Designing a minibinder against a response regulatory domain

The target was a response regulatory domain-containing protein from unclassified Candidatus Omnitrophota.

Target sequence: MRKKILIIDDDPDVSDLLTARLETFGYEIVSAQNGADGCTKVREVNPELIFLDVTFPGESGVEILKKLKSEMPTGVQKIPVIMLTSSEHLEKDCAAAGAAGYITKPFDLYQLKEILSKHVPAH

Starting binder sequence: SPSSRLSRRGRRRRRFRRLARILIKDLEFLIADLKAQPDKDSPEAQWQISAARHLINRIGQLMPGDPEWRTIVREASELVFRVAAQ

All structures and binding outcomes here came from computed models of the complex, not from measurements.

If the binder received glutamine in place of Phe16 and glutamate in place of Arg70, the prediction was for much weaker binding than the starting design's. No reliable pose emerged. Phe16 had rested against the target's Asp13, and Arg70 had formed a salt bridge with its Asp16. Glutamate there would set one acid against another, a likely source of repulsion.

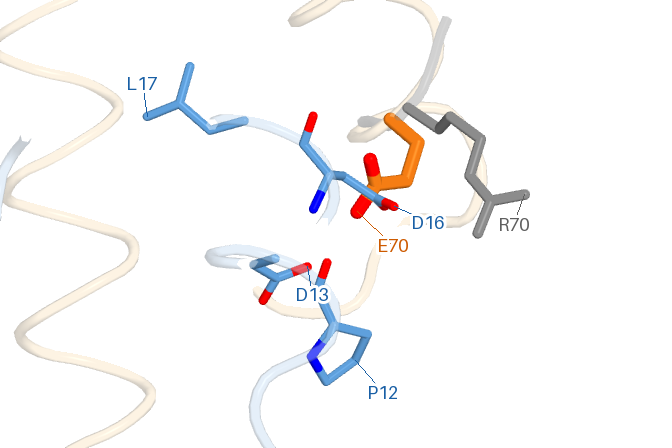
Glutamate in place of Arg70, overlaid on the earlier pose near the target's Asp13 and Asp16, with the old side chain gray, the new one orange and target residues blue. These views use one predicted model apiece and draw its polar contacts as dashes; the description keeps to bonds found in a majority of the models.

Given arginine in place of Ala32, valine in place of Pro64, proline in place of Arg70 and leucine in place of Val73, the starting binder was predicted to bind far less readily, with no dependable pose. Ala32 and Pro64 had made little or no contact, while Val73 had lain against the target's Asp16, Leu17 and Ala20. Proline was the chief suspect, since it removed the Arg70 salt bridge and tends to break helices.

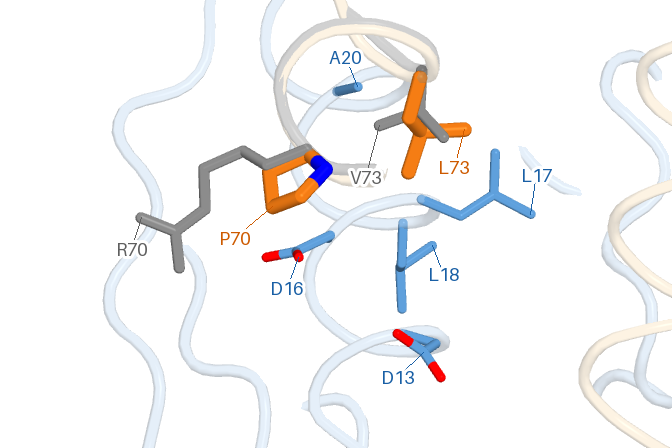
Leucine in place of Val73 and proline in place of Arg70, overlaid on the earlier pose near the target's Asp16, Leu17 and Ala20.

When methionine in place of Arg18 and isoleucine in place of Leu19 were modeled, the complex was less stable than the starting one. Met18 still met the target's Pro106. Ile19 kept the target's Val14 and Leu17 but lost Asp13 and Pro106, and the binder's Trp69 and Val73 also shed contacts. Isoleucine branches closer to the backbone and may have fitted this patch less well.

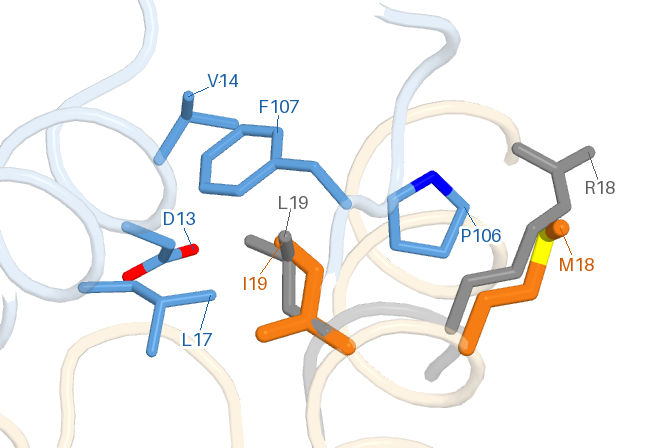
Isoleucine in place of Leu19 and methionine in place of Arg18, by the target's Val14, Leu17 and Pro106.

By the model's reckoning, aspartate in place of Phe16 with methionine in place of Arg18 made a far weaker binder than the starting design. It could not be placed with confidence. Where a ring had covered the target's Asp13, the binder now offered a probably repulsive like charge.

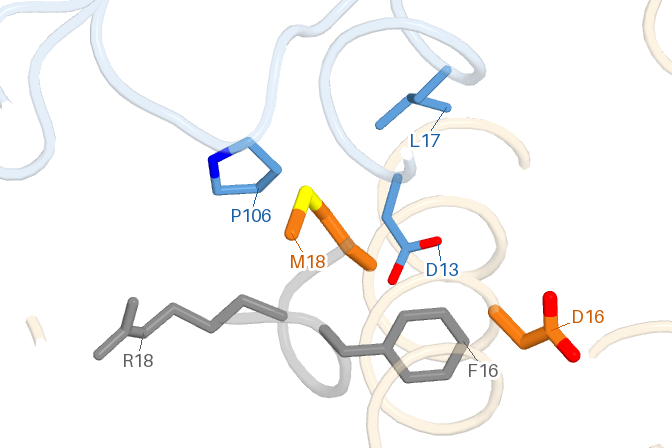
Methionine in place of Arg18 and aspartate in place of Phe16, near the target's Asp13 and Pro106.

Where the binder took alanine in place of Ser4, leucine in place of Val73, tyrosine in place of Phe81 and methionine in place of Ala84, predicted affinity climbed, and this design became the current lead. Position 4 still made no steady contact, and Leu73 kept the target's Asp16 and Leu17 but gave up Ala20. On the binder's third helix, Tyr81 added the target's Phe25 to an existing contact with Thr24, and Met84 reached Phe25, Leu109 and Tyr110, which alanine had not. Covering this hydrophobic patch plausibly helped, though no substitution was tested alone.

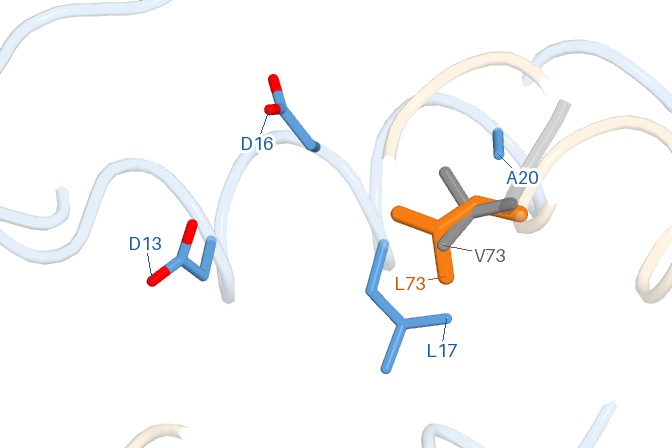
Leucine in place of Val73, beside the target's Asp16, Leu17 and Ala20.

If arginine in place of Leu23 and arginine in place of Glu78 were introduced, binding was expected to fall far below the current lead's. No trustworthy pose was found. Glu78 had only grazed the target's Thr24, and Leu23 its Leu17 and Arg21. Arginine at 23 may have brought positive charge too near that Arg21.

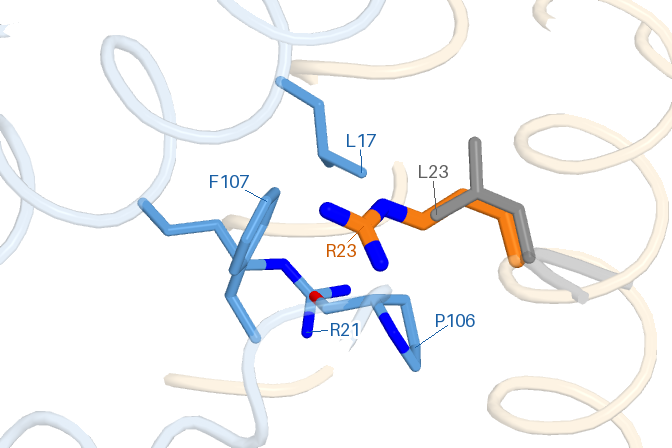
Arginine in place of Leu23, overlaid on the earlier pose near the target's Leu17 and Arg21.

With aspartate in place of Ile22 and glutamate in place of Asp26, the binder was predicted to bind more readily, and it became the current lead. Position 22 still lay against the target's Pro106, and position 26 kept its salt bridge to Arg21 while leaving Pro106. The longer glutamate may have reached Arg21 more comfortably, but the contacts did not clearly explain the gain.

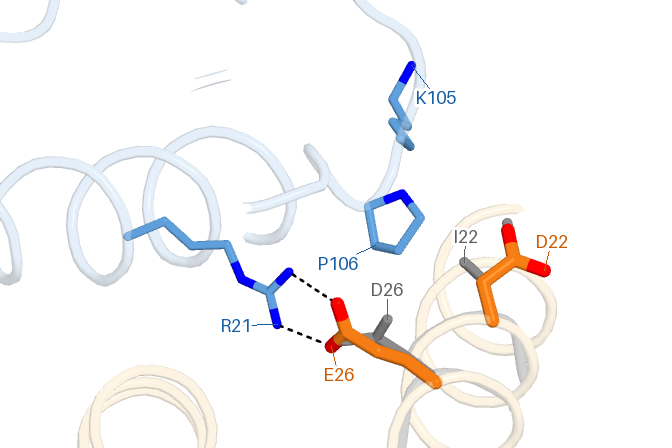
Glutamate in place of Asp26 and aspartate in place of Ile22, by the target's Arg21, Lys105 and Pro106.

When histidine in place of Leu19, methionine in place of Leu73, isoleucine in place of Val80 and tryptophan in place of Tyr81 were modeled, the complex was greatly destabilized relative to the current lead, and its pose was uncertain. All the old side chains had touched the target. Leu19 had nestled against the target's Val14 and Leu17, a greasy surface that probably suited polar histidine poorly.

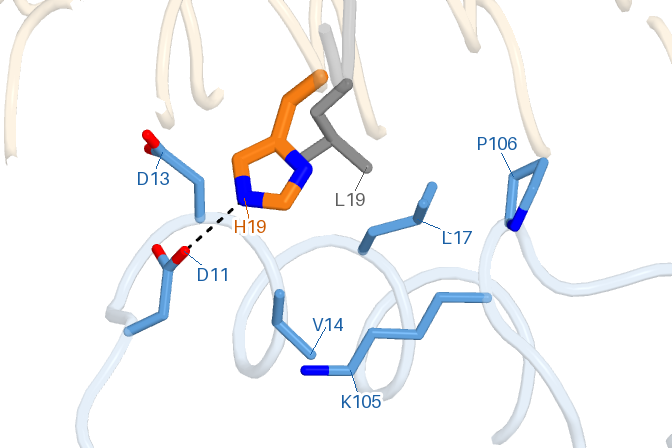
Histidine in place of Leu19, among the target's Asp13, Val14, Leu17 and Lys105.

The model rated leucine in place of Phe16 with tyrosine in place of Met84 far below the current lead. Leu16 still covered the target's Asp13, but Tyr84 made no steady contact, forfeiting Phe25, Leu109 and Tyr110. A new hydrogen bond from the binder's Ala85 backbone to the target's Lys113 did not compensate. The rigid ring apparently could not settle where flexible methionine had.

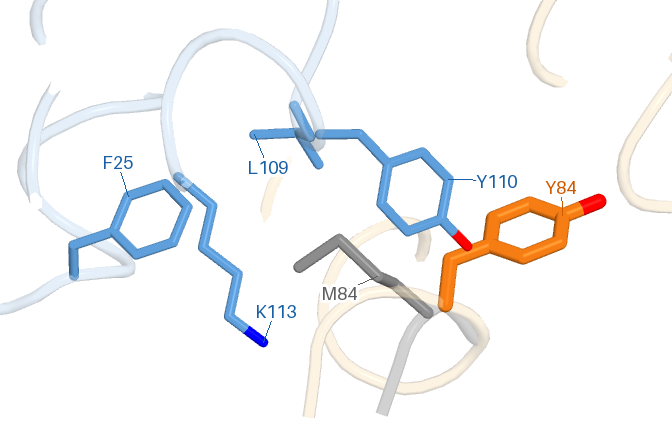
Tyrosine in place of Met84, near the target's Phe25, Leu109 and Tyr110.

Where leucine went in place of Arg12 and tyrosine in place of Arg15, predicted affinity dropped far below the current lead's. The first helix lost its salt bridges to the target's Asp13 and Asp11. The pose shifted, bringing Tyr15 against the target's Leu17, Lys105 and Pro106 and drawing the binder's Leu19 away from Asp13 and Val14. The arginines had probably anchored the helix at this acidic patch.

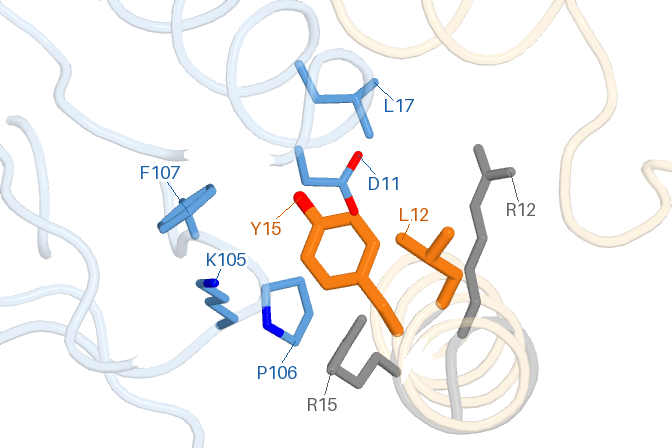
Tyrosine in place of Arg15 and leucine in place of Arg12 by the target's Asp11, Leu17 and Pro106, with the old binder overlaid on the new pose.

If the current lead carried aspartate in place of Arg70 and alanine in place of Ser77, predicted binding weakened sharply. No convincing pose remained. Alanine could not keep serine's hydrogen bond to the target's Arg21, and position 70 again presented an acid to the target's Asp16, a likely clash of charges.

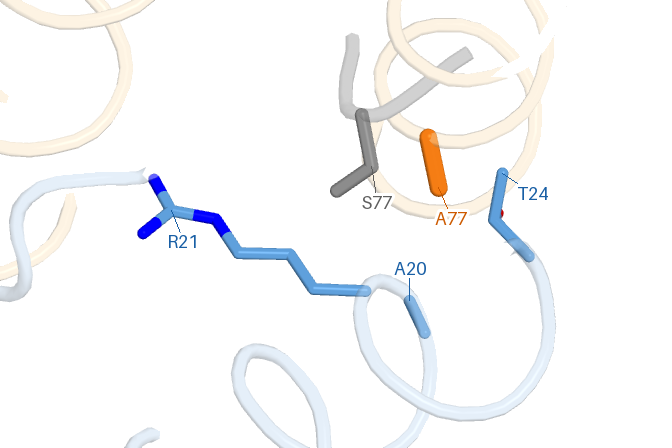
Alanine in place of Ser77, near the target's Ala20, Arg21 and Thr24.

Bearing tyrosine in place of Phe16 and asparagine in place of Glu78, the binder was expected to bind far less readily than the current lead. Asn78 gained a hydrogen bond to the target's Thr24, but Tyr16 only brushed Asp13, and the binder's Trp69 lost its hold on Asp13 and Asp16. The added hydroxyl may have disturbed a spot better suited to a nonpolar side chain.

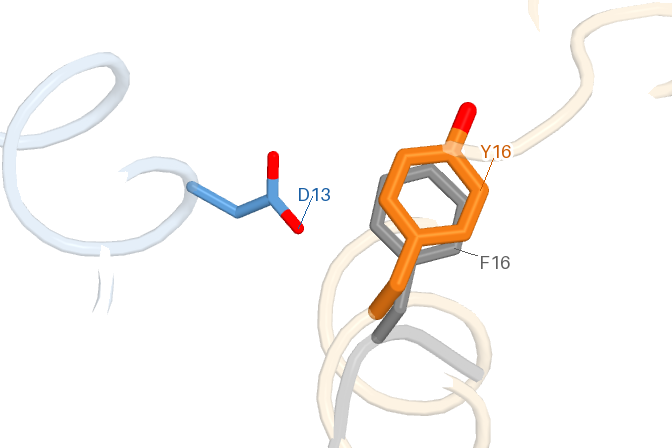
Tyrosine in place of Phe16, beside the target's Asp13.

When leucine in place of Phe16, lysine in place of Arg70, phenylalanine in place of Leu73 and phenylalanine in place of Tyr81 were modeled, the complex was about as stable as before, and the current lead stayed. Leu16 and Phe81 kept their contacts, and Lys70 remained against the target's Asp16 without the salt bridge. Phe73 extended to the target's Asp13, perhaps offsetting Trp69's lost contacts. Leucine at 16 was thus tolerable, which pointed to Tyr84 as the earlier problem.

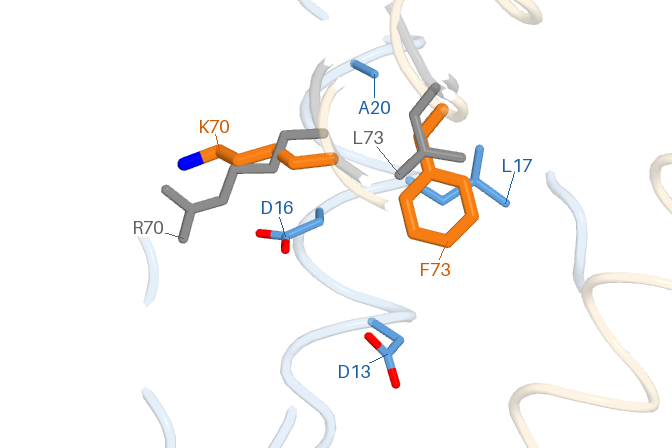
Phenylalanine in place of Leu73 and lysine in place of Arg70, by the target's Asp13, Asp16 and Leu17.

As the model saw it, asparagine in place of Phe16 with tyrosine in place of Leu23 gave a much weaker binder than the current lead. The pose changed, and Asn16 made no steady contact. Leu23 had by now been resting on the target's Leu17 and Pro106, whereas Tyr23 met Leu17 and Ala20 and hydrogen-bonded to the Asp16 backbone. Either substitution could have displaced the binder.

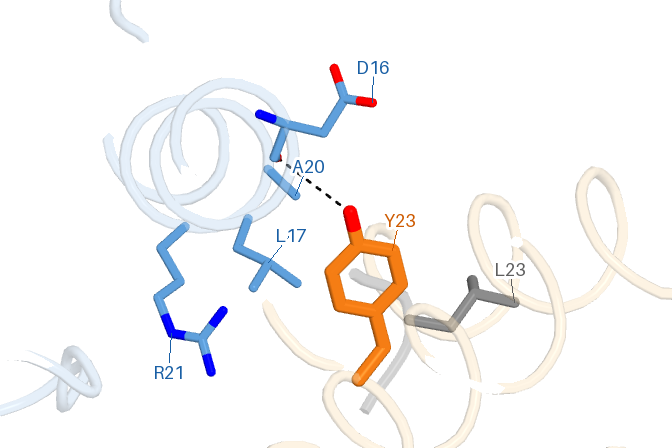
Tyrosine in place of Leu23 by the target's Asp16, Leu17 and Ala20, with the old binder overlaid on the new pose.

Where alanine stood in place of Ser77 and leucine in place of Val80, computed affinity rose, giving a new current lead. Ala77 gave up the hydrogen bond to the target's Arg21 but sat against both Ala20 and Arg21. Leu80 only skimmed the target's Arg21 and Leu109, whereas valine had rested on Leu109. The contacts left the gain unclear, though both new residues favor helices. The result also implicated Asp70 in the earlier design containing Ala77.

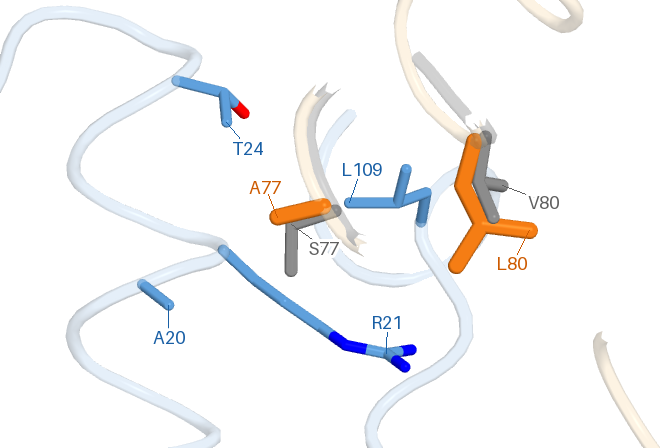
Alanine in place of Ser77 and leucine in place of Val80, near the target's Ala20, Arg21 and Leu109.

If phenylalanine in place of Asp22 and tyrosine in place of Glu26 were added to the current lead, binding was predicted to weaken greatly. No pose could be trusted. Tyrosine could not preserve the salt bridge to the target's Arg21, and the rings may have crowded the area around its Pro106.

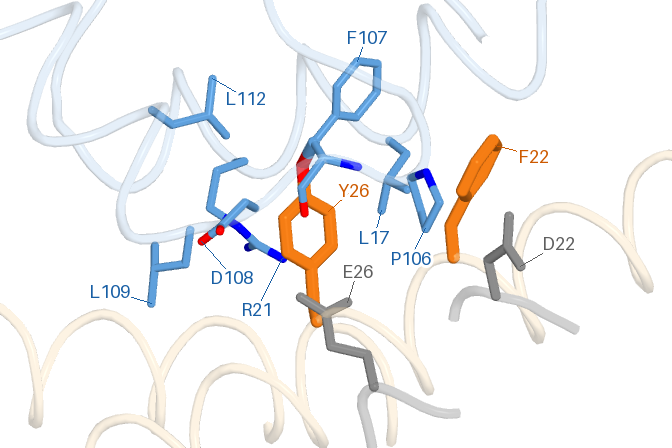
Tyrosine in place of Glu26 and phenylalanine in place of Asp22, overlaid on the earlier pose near the target's Arg21 and Pro106.

With asparagine in place of Arg15 and isoleucine in place of Leu80, the binder was predicted to bind much less readily than the current lead. Arg15 had bridged to the target's Asp10 and Asp11, while Asn15 only hydrogen-bonded to Asp11. The binder's Arg11 picked up Asp10, but its Arg12 lost Asp13. Ile80 met the target's Leu109, while the binder's Met84 lost Phe25. The missing charge at 15 was the likelier cause.

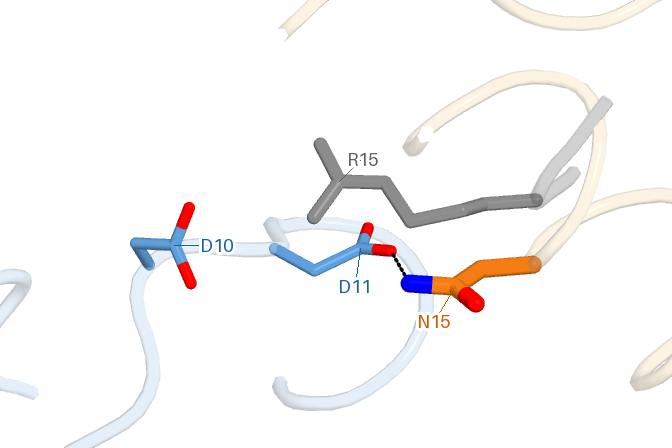
Asparagine in place of Arg15, beside the target's Asp10 and Asp11.

The best design overall carried Ala4, Asp22, Glu26, Leu73, Ala77, Leu80, Tyr81 and Met84. It was predicted to bind far better than the starting design, with a confidently modeled interface.

Final binder sequence: SPSARLSRRGRRRRRFRRLARDLIKELEFLIADLKAQPDKDSPEAQWQISAARHLINRIGQLMPGDPEWRTILREAAELLYRVMAQ

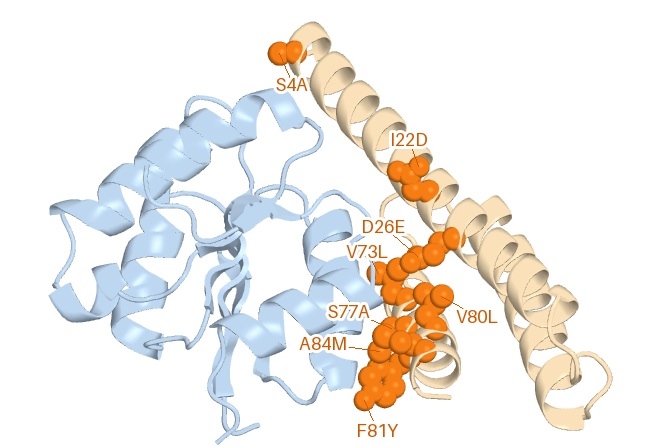
The final complex, with the target pale blue, the binder pale orange and side chains that differ from the start as orange spheres.

The predictions favored a binder whose first and third helices matched the target's charges and covered its hydrophobic patches. Arginines at binder positions 12, 15 and 70 served the target's Asp10, Asp11, Asp13 and Asp16, with lysine tolerated at 70, and glutamate at 26 paired with its Arg21. Nonpolar Phe16, Leu19 and Leu73, alongside Trp69, covered the target from Asp13 to Leu17. Asp22 sat by the target's Pro106 and small Ala77 by its Ala20, while an aromatic ring at 81 and methionine at 84 covered the patch around its Phe25, Leu109 and Tyr110.

The predictions disfavored designs with acids or proline at binder position 70, polar residues at 16, a neutral residue at 15, replacements for Leu19 or Leu23, or rings at 22, 26 or 84. Because substitutions always came in groups, each of these preferences remained an inference.